# An antibody Fv against a Bacillus Ig-like domain

The starting design is an antibody Fv whose loops lie across the strands, turns and C-terminal tail of its target, a sequence from a Bacillus Ig-like domain-containing protein.

Target sequence: MAGNPSELSNELSVTTKPAPVPDPESISVSPSSKTLNVGETQQITATVSPSGADQGVTYTSSNTSIATVTSSGKVTAVAAGSATITVKSKVKTTVKNTVSITVVDPAPSGGE

Starting design: VH: EVKLHQSGAELVNPGASVKISCKAPGYTSKINLMEWVKQRPGHGLEWIGEIVPDLGIINYNEKFKDKATFTADTSSNTAYMQLSSLTSDDSAVYYCAKRSTRYWGQGTTVTVSS VL: DIELTQSPSSMYASLGERVTITCKASQDIRKFVNWFQQKPGKSPKTLIYHADQLLDGVPSRFSGSGSGQDYSLIISSLEFEDMGIYYCLQRHNSPITFGGGTKLELK

Modelled complex:
């Protein structure tokens, strides 16, 4: 058998090659659903697993007439209705999750 | 209560354009959304789309995105819809609406002459 | 697009009668339904929003109910001024869509 690998390891530490970056496997989102009044905002927190995977995500709204989302995940409630925000890994687009947004336009008891 | 005041009736030639205005009261909610709706006898009501000037948002119903153009003047609380390349199919009453389609303007009749 | 089917398309009713108009959606619309009335030559007047919320200034004889795909507008005791065409609309998904209307006529 070849010599003890531990005796070769200090030369290898000097010339270390980068560890493979694991592929994204899942995305957790917070909140998973939210009800907003028109004009309110909600920041989505997205975490890609495993923790060593690329954390980059994109956000899309199914209904920008009802709710919009920025590239950083900030949702704005536009009009009464329902929208789904899809959160996808930038590097592996089959890895995704969703946030359900419900927008209500409250009674005018607080003004218009 | 929101009172919306639309511009007057239009009689226009085929192929021309028309621009309809809708003025809202001076103070409105934080989101100043204005919607547009078309009504023709026999074709019911159709949502054309919306504009939210303060957010830079314009959304068109796909059926109207090559027909209608929305603009707004926030200093006068006035929204505009331009209809281009008019045909007889564009003859209708057009309404503006606010607060998630709760409040309606009085309507603007557009008649495209033959 | 979400399709809304109103029933009946027209009806005759007597003063004081209870009237029920229905709106069926092609999918669950989660109570995102408005009801409005339109008289000949006039603009729409909203009665009910979010399926069952009465707009301020609308007479209490009007009410709304429903969930899922099935919604109703109810006039508890018909008055002469209630003649006109009644429409539902949905806001659950864009584009916003409308029912075909229900014409209410005096018998």
């Amino acid at each position: 058998m070849a010599g003890n690998p531990s005796e070769l390891s200090n030369e290898l530490s000097v010339t270390t090659k980068p560890a493979p970056v694991p592929d994204p496997e899942s995305i957790s989102v917070s909140p998973s659903s939210k009800t907003l009044n028109v004009g309110e905002t909600q920041q989505i927190t997205a975490t890609v697993s495993p923790s060593g995977a690329d954390q980059g995500v994109t956000y899309t709204s199914s209904n920008t007439s009802i709710a919009t989302v920025t590239s950083s995940g900030k949702v704005t409630a536009v009009a009464a209705g329902s929208a789904t925000i899809t959160v996808k890994s930038k590097v592996k687009t089959t890895v995704k999750n969703t946030v359900s947004i419900t927008v209500v336009d409250p009674a005018p008891s607080g003004g218009e | 209560e929101v009172k919306l005041h639309q511009s007057g009736a239009e009689l226009v030639n085929p192929g021309a354009s028309v621009k309809i205005s809708c003025k809202a009261p001076g103070y409105t909610s934080k989101i100043n959304l204005m919607e547009w709706v078309k009504q023709r006898p026999g074709h019911g009501l159709e949502w054309i789309g919306e504009i939210v000037p303060d957010l830079g948002i314009i959304n068109y119903n796909e059926k109207f995105k090559d027909k209608a153009t929305f603009t707004a003047d926030t200093s006068s609380n006035t929204a505009y819809m331009q209809l281009s390349s008019l045909t007889s199919d564009d003859s209708a009453v057009y309404y503006c609406a606010k607060r998630s389609t709760r409040y309606w303007g009085q309507g603007t009749t557009v008649t495209v002459s033959s | 697009d979400i399709e809304l089917t109103q029933s009946p398309s027209s009806m005759y009713a007597s003063l004081g009668e209870r009237v029920t108009i229905t709106c069926k959606a092609s999918q669950d619309i989660r109570k995102f339904v408005n009801w409005f009335q339109q008289k000949p030559g006039k603009s729409p007047k909203t009665l009910i929003y979010h399926a069952d919320q009465l707009l301020d200034g609308v007479p209490s004889r009007f009410s709304g109910s429903g969930s899922g795909q099935d919604y109703s507008l109810i006039i508890s005791s018909l008055e002469f001024e209630d003649m006109g065409i009644y429409y539902c609309l949905q806001r659950h998904n864009s584009p916003i869509t409308f029912g075909g209307g229900t014409k209410l006529e005096l018998k």

Numbering is sequential along each chain, not by an antibody scheme. Antibody residues are marked heavy or light; all others belong to the target.

Heavy Ser100, light Phe32 and light Arg91 gather around Ala80. Heavy Arg99 and heavy Arg102 form salt bridges with Asp105, while CDR-H2 meets the loop containing Thr64 and Ser65. All structures and outcomes here come from computation, not from measurement. Each candidate is made from and compared with the reference, the best design so far.

## Around Asp105, Val38 and Ala80

The first candidate is heavy N59S + heavy R102Y + light H92L. The original residues hydrogen-bond to Thr64, Asp105 and Ser82, respectively. Predicted affinity falls, and the complex cannot be modelled reliably. Lost polar pairing may be responsible, but no single mutation can be blamed.

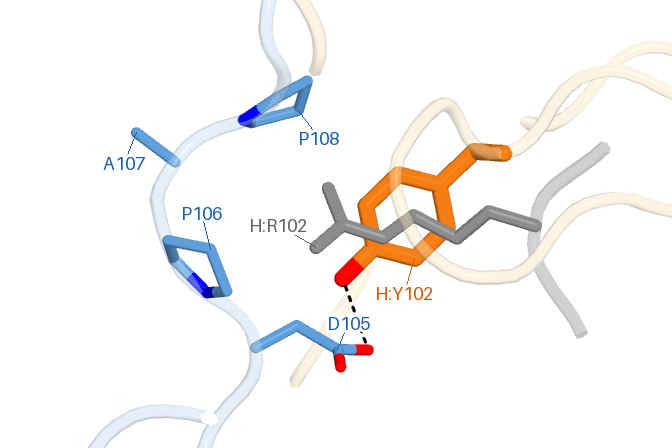
Heavy R102Y near Asp105 and Pro106, with the old side chain gray, the new one orange and target residues blue. Each close-up shows one of several predicted models, with close polar atoms joined by dashes; the description keeps to bonds found in a majority of the models.

Heavy K30P replaces a CDR-H1 lysine that has no persistent target contact. It scores above the starting design and becomes the reference. The proline only grazes Val38 and Gly39, so the benefit may come from stiffening the loop.

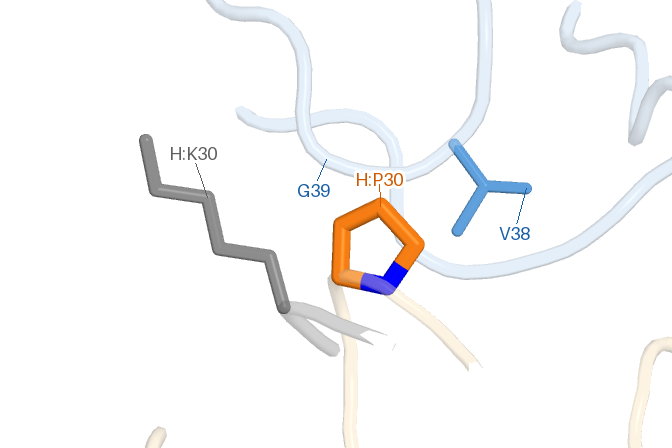
Heavy K30P beside Val38 and Gly39.

Light F32L + Y49S + R91S changes a phenylalanine lying against Ala80, Gly81, Thr102 and Val103, a framework tyrosine bonded to the Ala107 backbone, and an arginine bonded to the Ala80 backbone. Predicted binding is much weaker, and the set is dropped. No dependable structure emerges, though shrinking three contacting side chains plausibly leaves gaps.

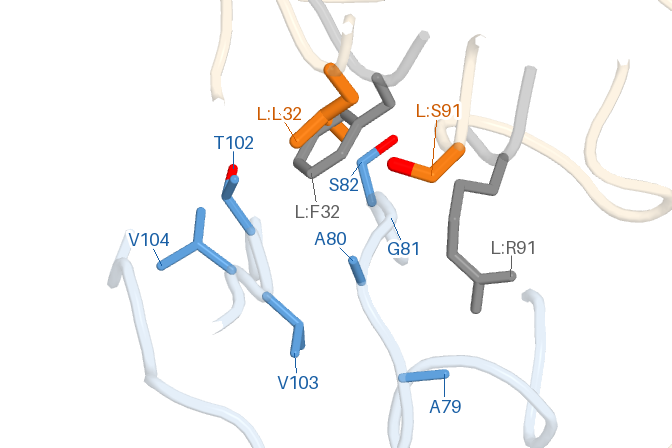
Light F32L + R91S near Ala80, Gly81 and Thr102.

Next comes heavy I31T + heavy S100R + light R91A. The isoleucine rests against Val38, Gly39 and Val78, the serine hydrogen-bonds to Ala80 and Asp105, and the light-chain arginine also bonds to Ala80. Predicted affinity rises sharply, and all three mutations are carried forward.

Heavy Thr31 now hydrogen-bonds to the Val78 backbone. Heavy Arg100 lies along Ala79 and Ala80 and keeps the bond to the Ala80 backbone, while light Ala91 makes only faint contact. Heavy Val52 and heavy Leu55 close onto Val78, although two hydrogen bonds elsewhere are lost. Removing one arginine may make room for the other, but the gain belongs to the set.

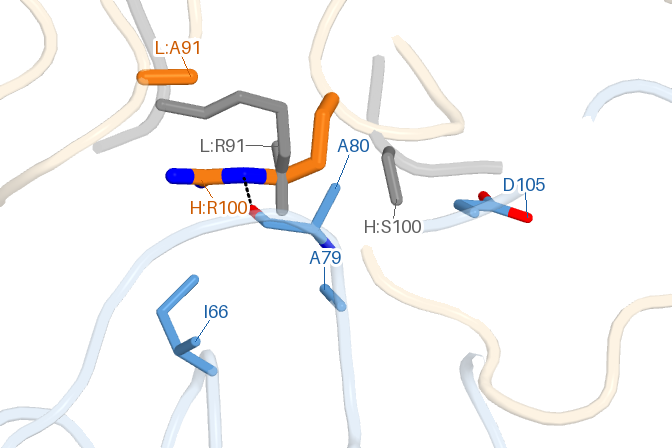
Heavy S100R + light R91A around Ala79 and Ala80.

## The light-chain loops

Light D56L alters a CDR-L2 aspartate that skims Gly111. The candidate scores level with the reference and is not retained. Leucine reaches Glu112, but contact with a probably mobile chain end may be worth little.

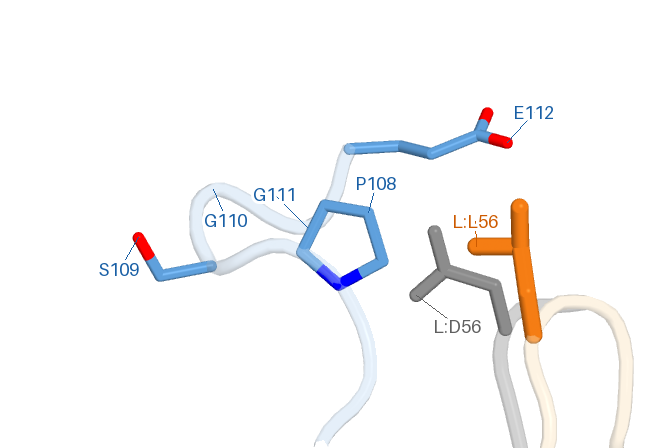
Light D56L beside the tail from Pro108 to Glu112.

In CDR-L3, light S94Y replaces a serine hydrogen-bonded to Asn63. This mutation is expected to reduce affinity greatly. The ring settles against Ser65 and Ile66, but Asn63 loses its bonds to both this position and heavy Asn59. Tyrosine seems too bulky for this polar corner.

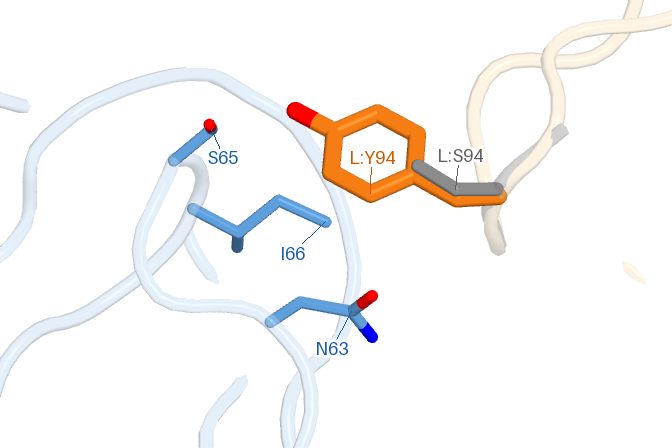
Light S94Y with Asn63, Ser65 and Ile66.

Light F32G removes the ring covering Ala80, Gly81, Thr102 and Val103. The candidate scores far below the reference. Glycine makes no lasting contact, which suggests that this patch of small residues needs a broad side chain over it.

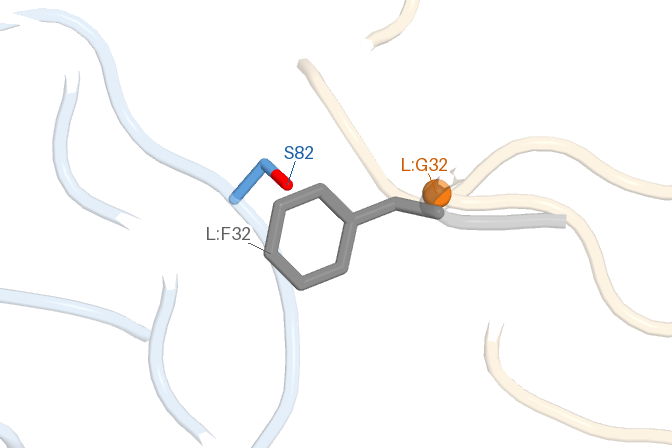
Light F32G near Ser82, with the old binder laid onto the new pose.

## The CDR-H3 loop

Heavy R102M exchanges an arginine that engages both the charge and the backbone of Asp105. Predicted affinity falls steeply. Methionine leans on Ala107 instead, and that nonpolar contact apparently cannot replace a salt bridge and a hydrogen bond.

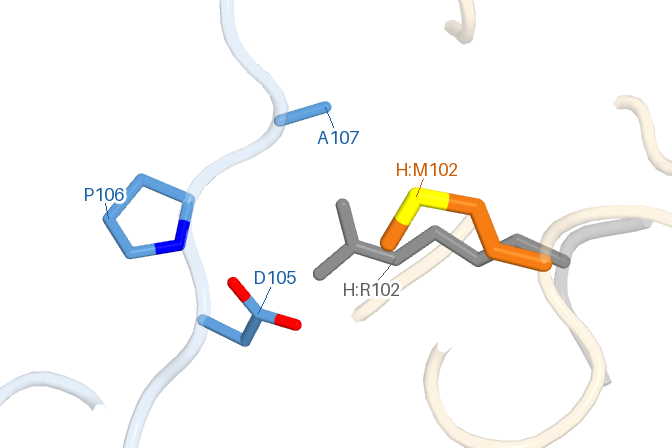
Heavy R102M with Asp105, Pro106 and Ala107.

Heavy R100Q replaces the arginine lying along Ala79 and Ala80. Predicted binding is far weaker, so the reference stands. Glutamine keeps those contacts, including the backbone hydrogen bond, so they do not explain the result. Heavy Val52 and heavy Leu55 do lose Val78, hinting at a shift that new polar contacts elsewhere fail to offset.

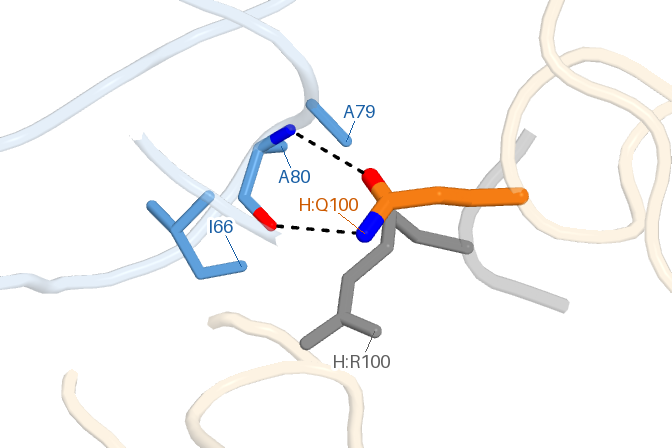
Heavy R100Q with Ile66, Ala79 and Ala80.

## The rim of the interface

Light D56E lengthens the acidic side chain that brushes Gly111. Predicted affinity is essentially unchanged, and aspartate stays. Glutamate merely trades that glancing contact for another at Pro108.

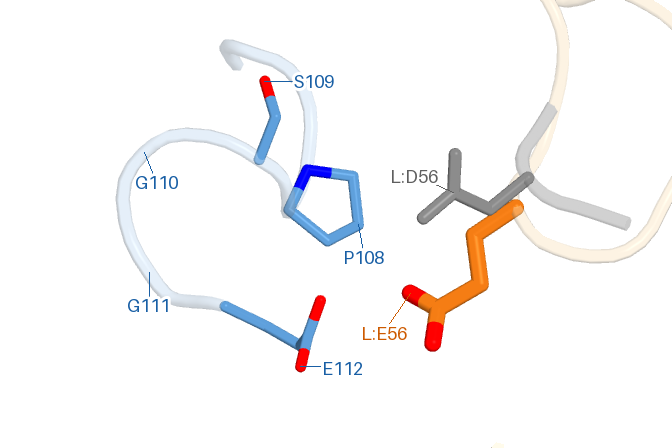
Light D56E alongside Pro108 to Glu112.

Light P95V changes a CDR-L3 proline with no regular target partner. The mutation is expected to enhance affinity and joins the reference. Valine also stays clear of the target, but light Asn93 gains a hydrogen bond from its backbone to Asn63 and a contact with Ser82. Heavy Arg99 and light Arg30 give up some contacts. The benefit is probably indirect, with the loop settling differently once proline's constraint is gone.

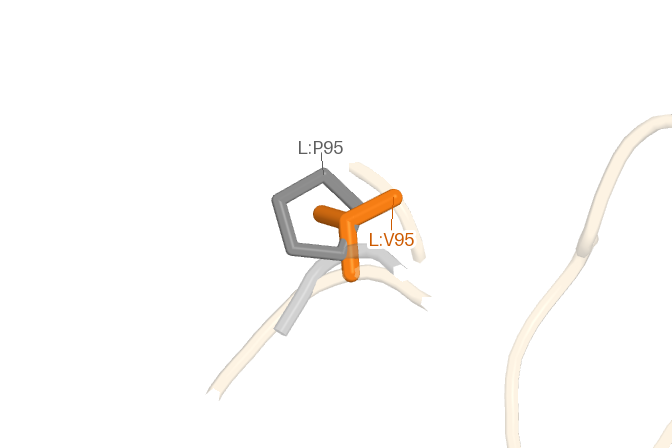
Light P95V, with no target residue close enough to be drawn.

Light D56E is tried on this new reference, where the aspartate rests against Ser109. The two score alike, and the mutation is left out. Glutamate again just reaches Pro108, consistent with a tolerant edge position.

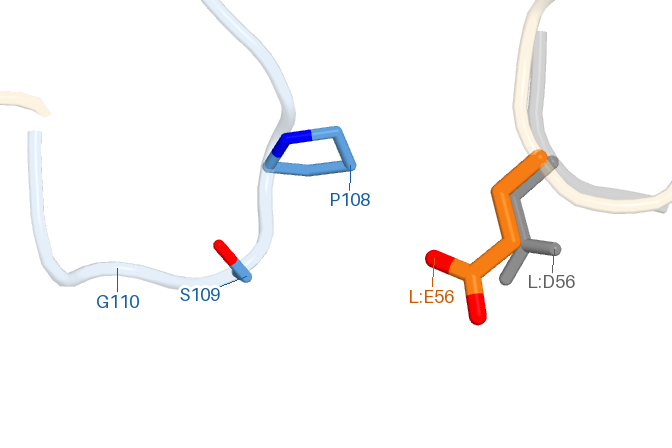
Light D56E with Pro108, Ser109 and Gly110.

Heavy L33P replaces a CDR-H1 leucine in faint contact with Ser65 and Ala79. Predicted binding holds steady, leaving the reference in place. Proline sits more closely against Ala79, but gains and losses elsewhere appear to cancel.

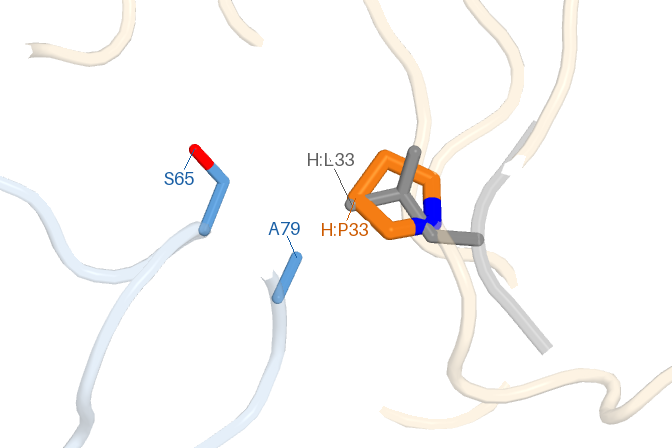
Heavy L33P near Ser65 and Ala79.

## The Asn63 loop and its surroundings

Light S94D puts a negative charge on a position whose serine now only grazes Asn63. The candidate scores below the reference. Aspartate makes the same marginal contact, so the contacts offer no explanation; partly shielding an unpaired charge from water is one possible cost.

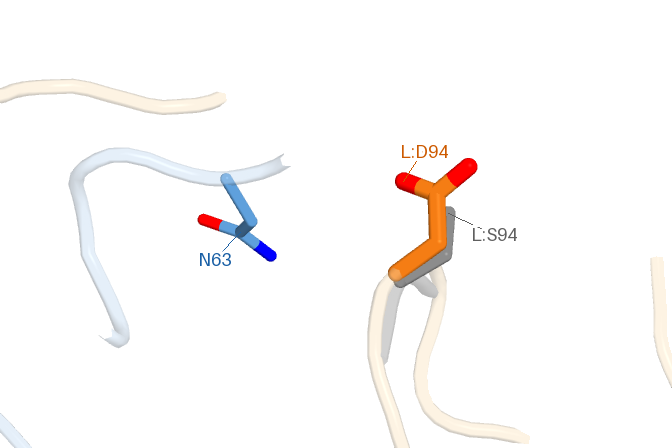
Light S94D beside Asn63.

Heavy R100L substitutes a branched hydrocarbon for the arginine at Ala79 and Ala80. Predicted affinity falls a long way, and the Fv cannot be placed with confidence. Together with the glutamine result, this suggests that arginine's reach or charge matters.

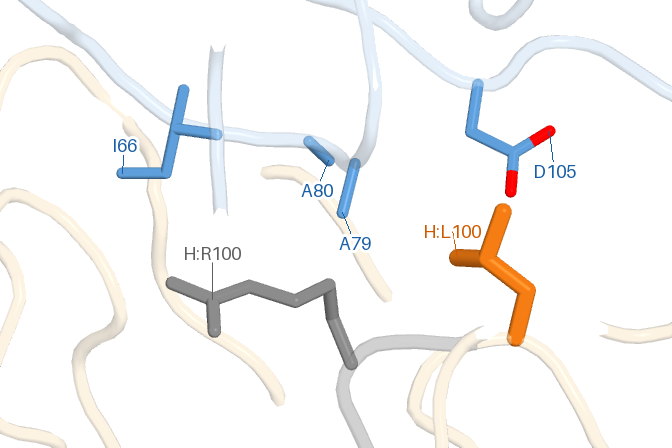
Heavy R100L laid onto the earlier design's pose, near Ala79, Ala80 and Asp105.

In heavy I57V + heavy Y103N + light Y49T, the outgoing isoleucine contacts Thr64. The heavy-chain tyrosine skims Pro108 to Gly110, and the light-chain tyrosine skims Asp105 and Ala107. Predicted binding is weaker. Valine meets Thr64 and Ser65, but asparagine only brushes Gly110 and threonine loses touch with the target. Reduced aromatic cover of the tail may contribute, though the effects cannot be separated.

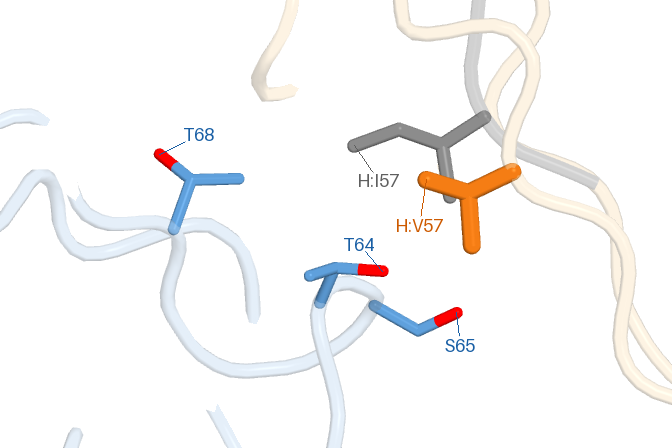
Heavy I57V with Thr64, Ser65 and Thr68.

Light S94N swaps the serine at the fringe of Asn63 for a neutral amide. It makes no appreciable difference to predicted affinity and is not adopted. Asparagine lies loosely against Asn63, Ser65 and Ile66. Its similarity in size to aspartate points to charge as the likely problem with light S94D.

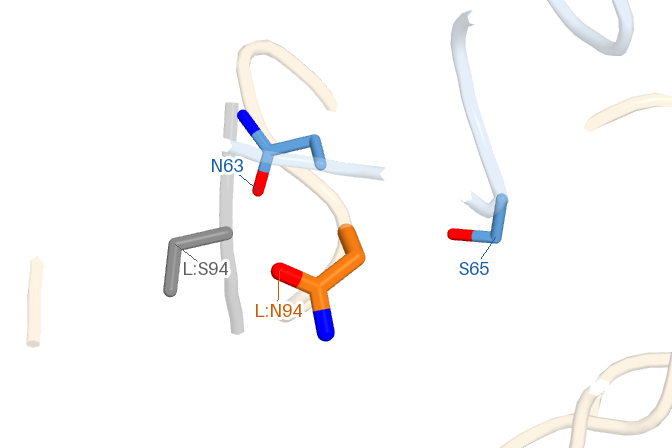
Light S94N with Asn63 and Ser65.

## The interface as a whole

The best design carries heavy K30P + I31T + S100R and light R91A + P95V. It scores far above the starting design, and its interface is predicted with confidence.

Final design: VH: EVKLHQSGAELVNPGASVKISCKAPGYTSPTNLMEWVKQRPGHGLEWIGEIVPDLGIINYNEKFKDKATFTADTSSNTAYMQLSSLTSDDSAVYYCAKRRTRYWGQGTTVTVSS VL: DIELTQSPSSMYASLGERVTITCKASQDIRKFVNWFQQKPGKSPKTLIYHADQLLDGVPSRFSGSGSGQDYSLIISSLEFEDMGIYYCLQAHNSVITFGGGTKLELK

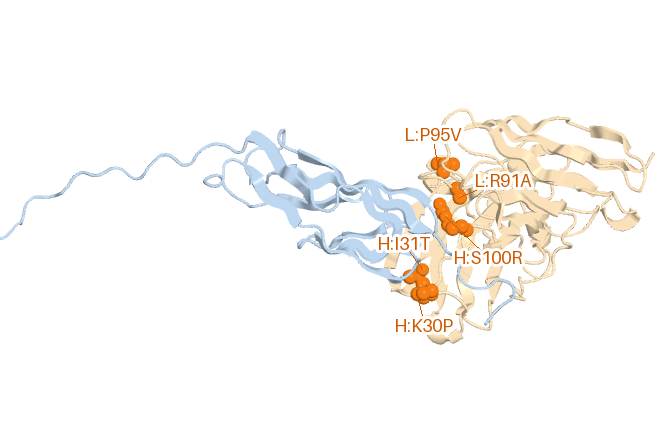
The final complex, with the target pale blue, the binder pale orange and side chains that differ from the start as orange spheres.

The predictions favor close cover of the small residues from Val78 to Gly81, together with hydrogen bonds to their backbone. This calls for an aromatic ring at light 32 and arginine at heavy 100, the latter introduced alongside threonine at heavy 31 and alanine at light 91. Heavy Val52 and heavy Leu55 supply nonpolar contact with Val78. Around this center, arginines at heavy 99 and 102 suit Asp105, heavy Glu50 bonds to Ser65, and light Arg30 and light His92 bond to Ser82.

Proline at heavy 30 and valine at light 95 are favored despite little or no target contact, probably through loop shape. Light 94 does best with a small, neutral, polar side chain, while the changes tried at light 56 and heavy 33 bring no predicted gain. The predictions argue against bulk or negative charge at light 94, removing the ring at light 32, and uncharged replacements for the arginines at heavy 100 and 102.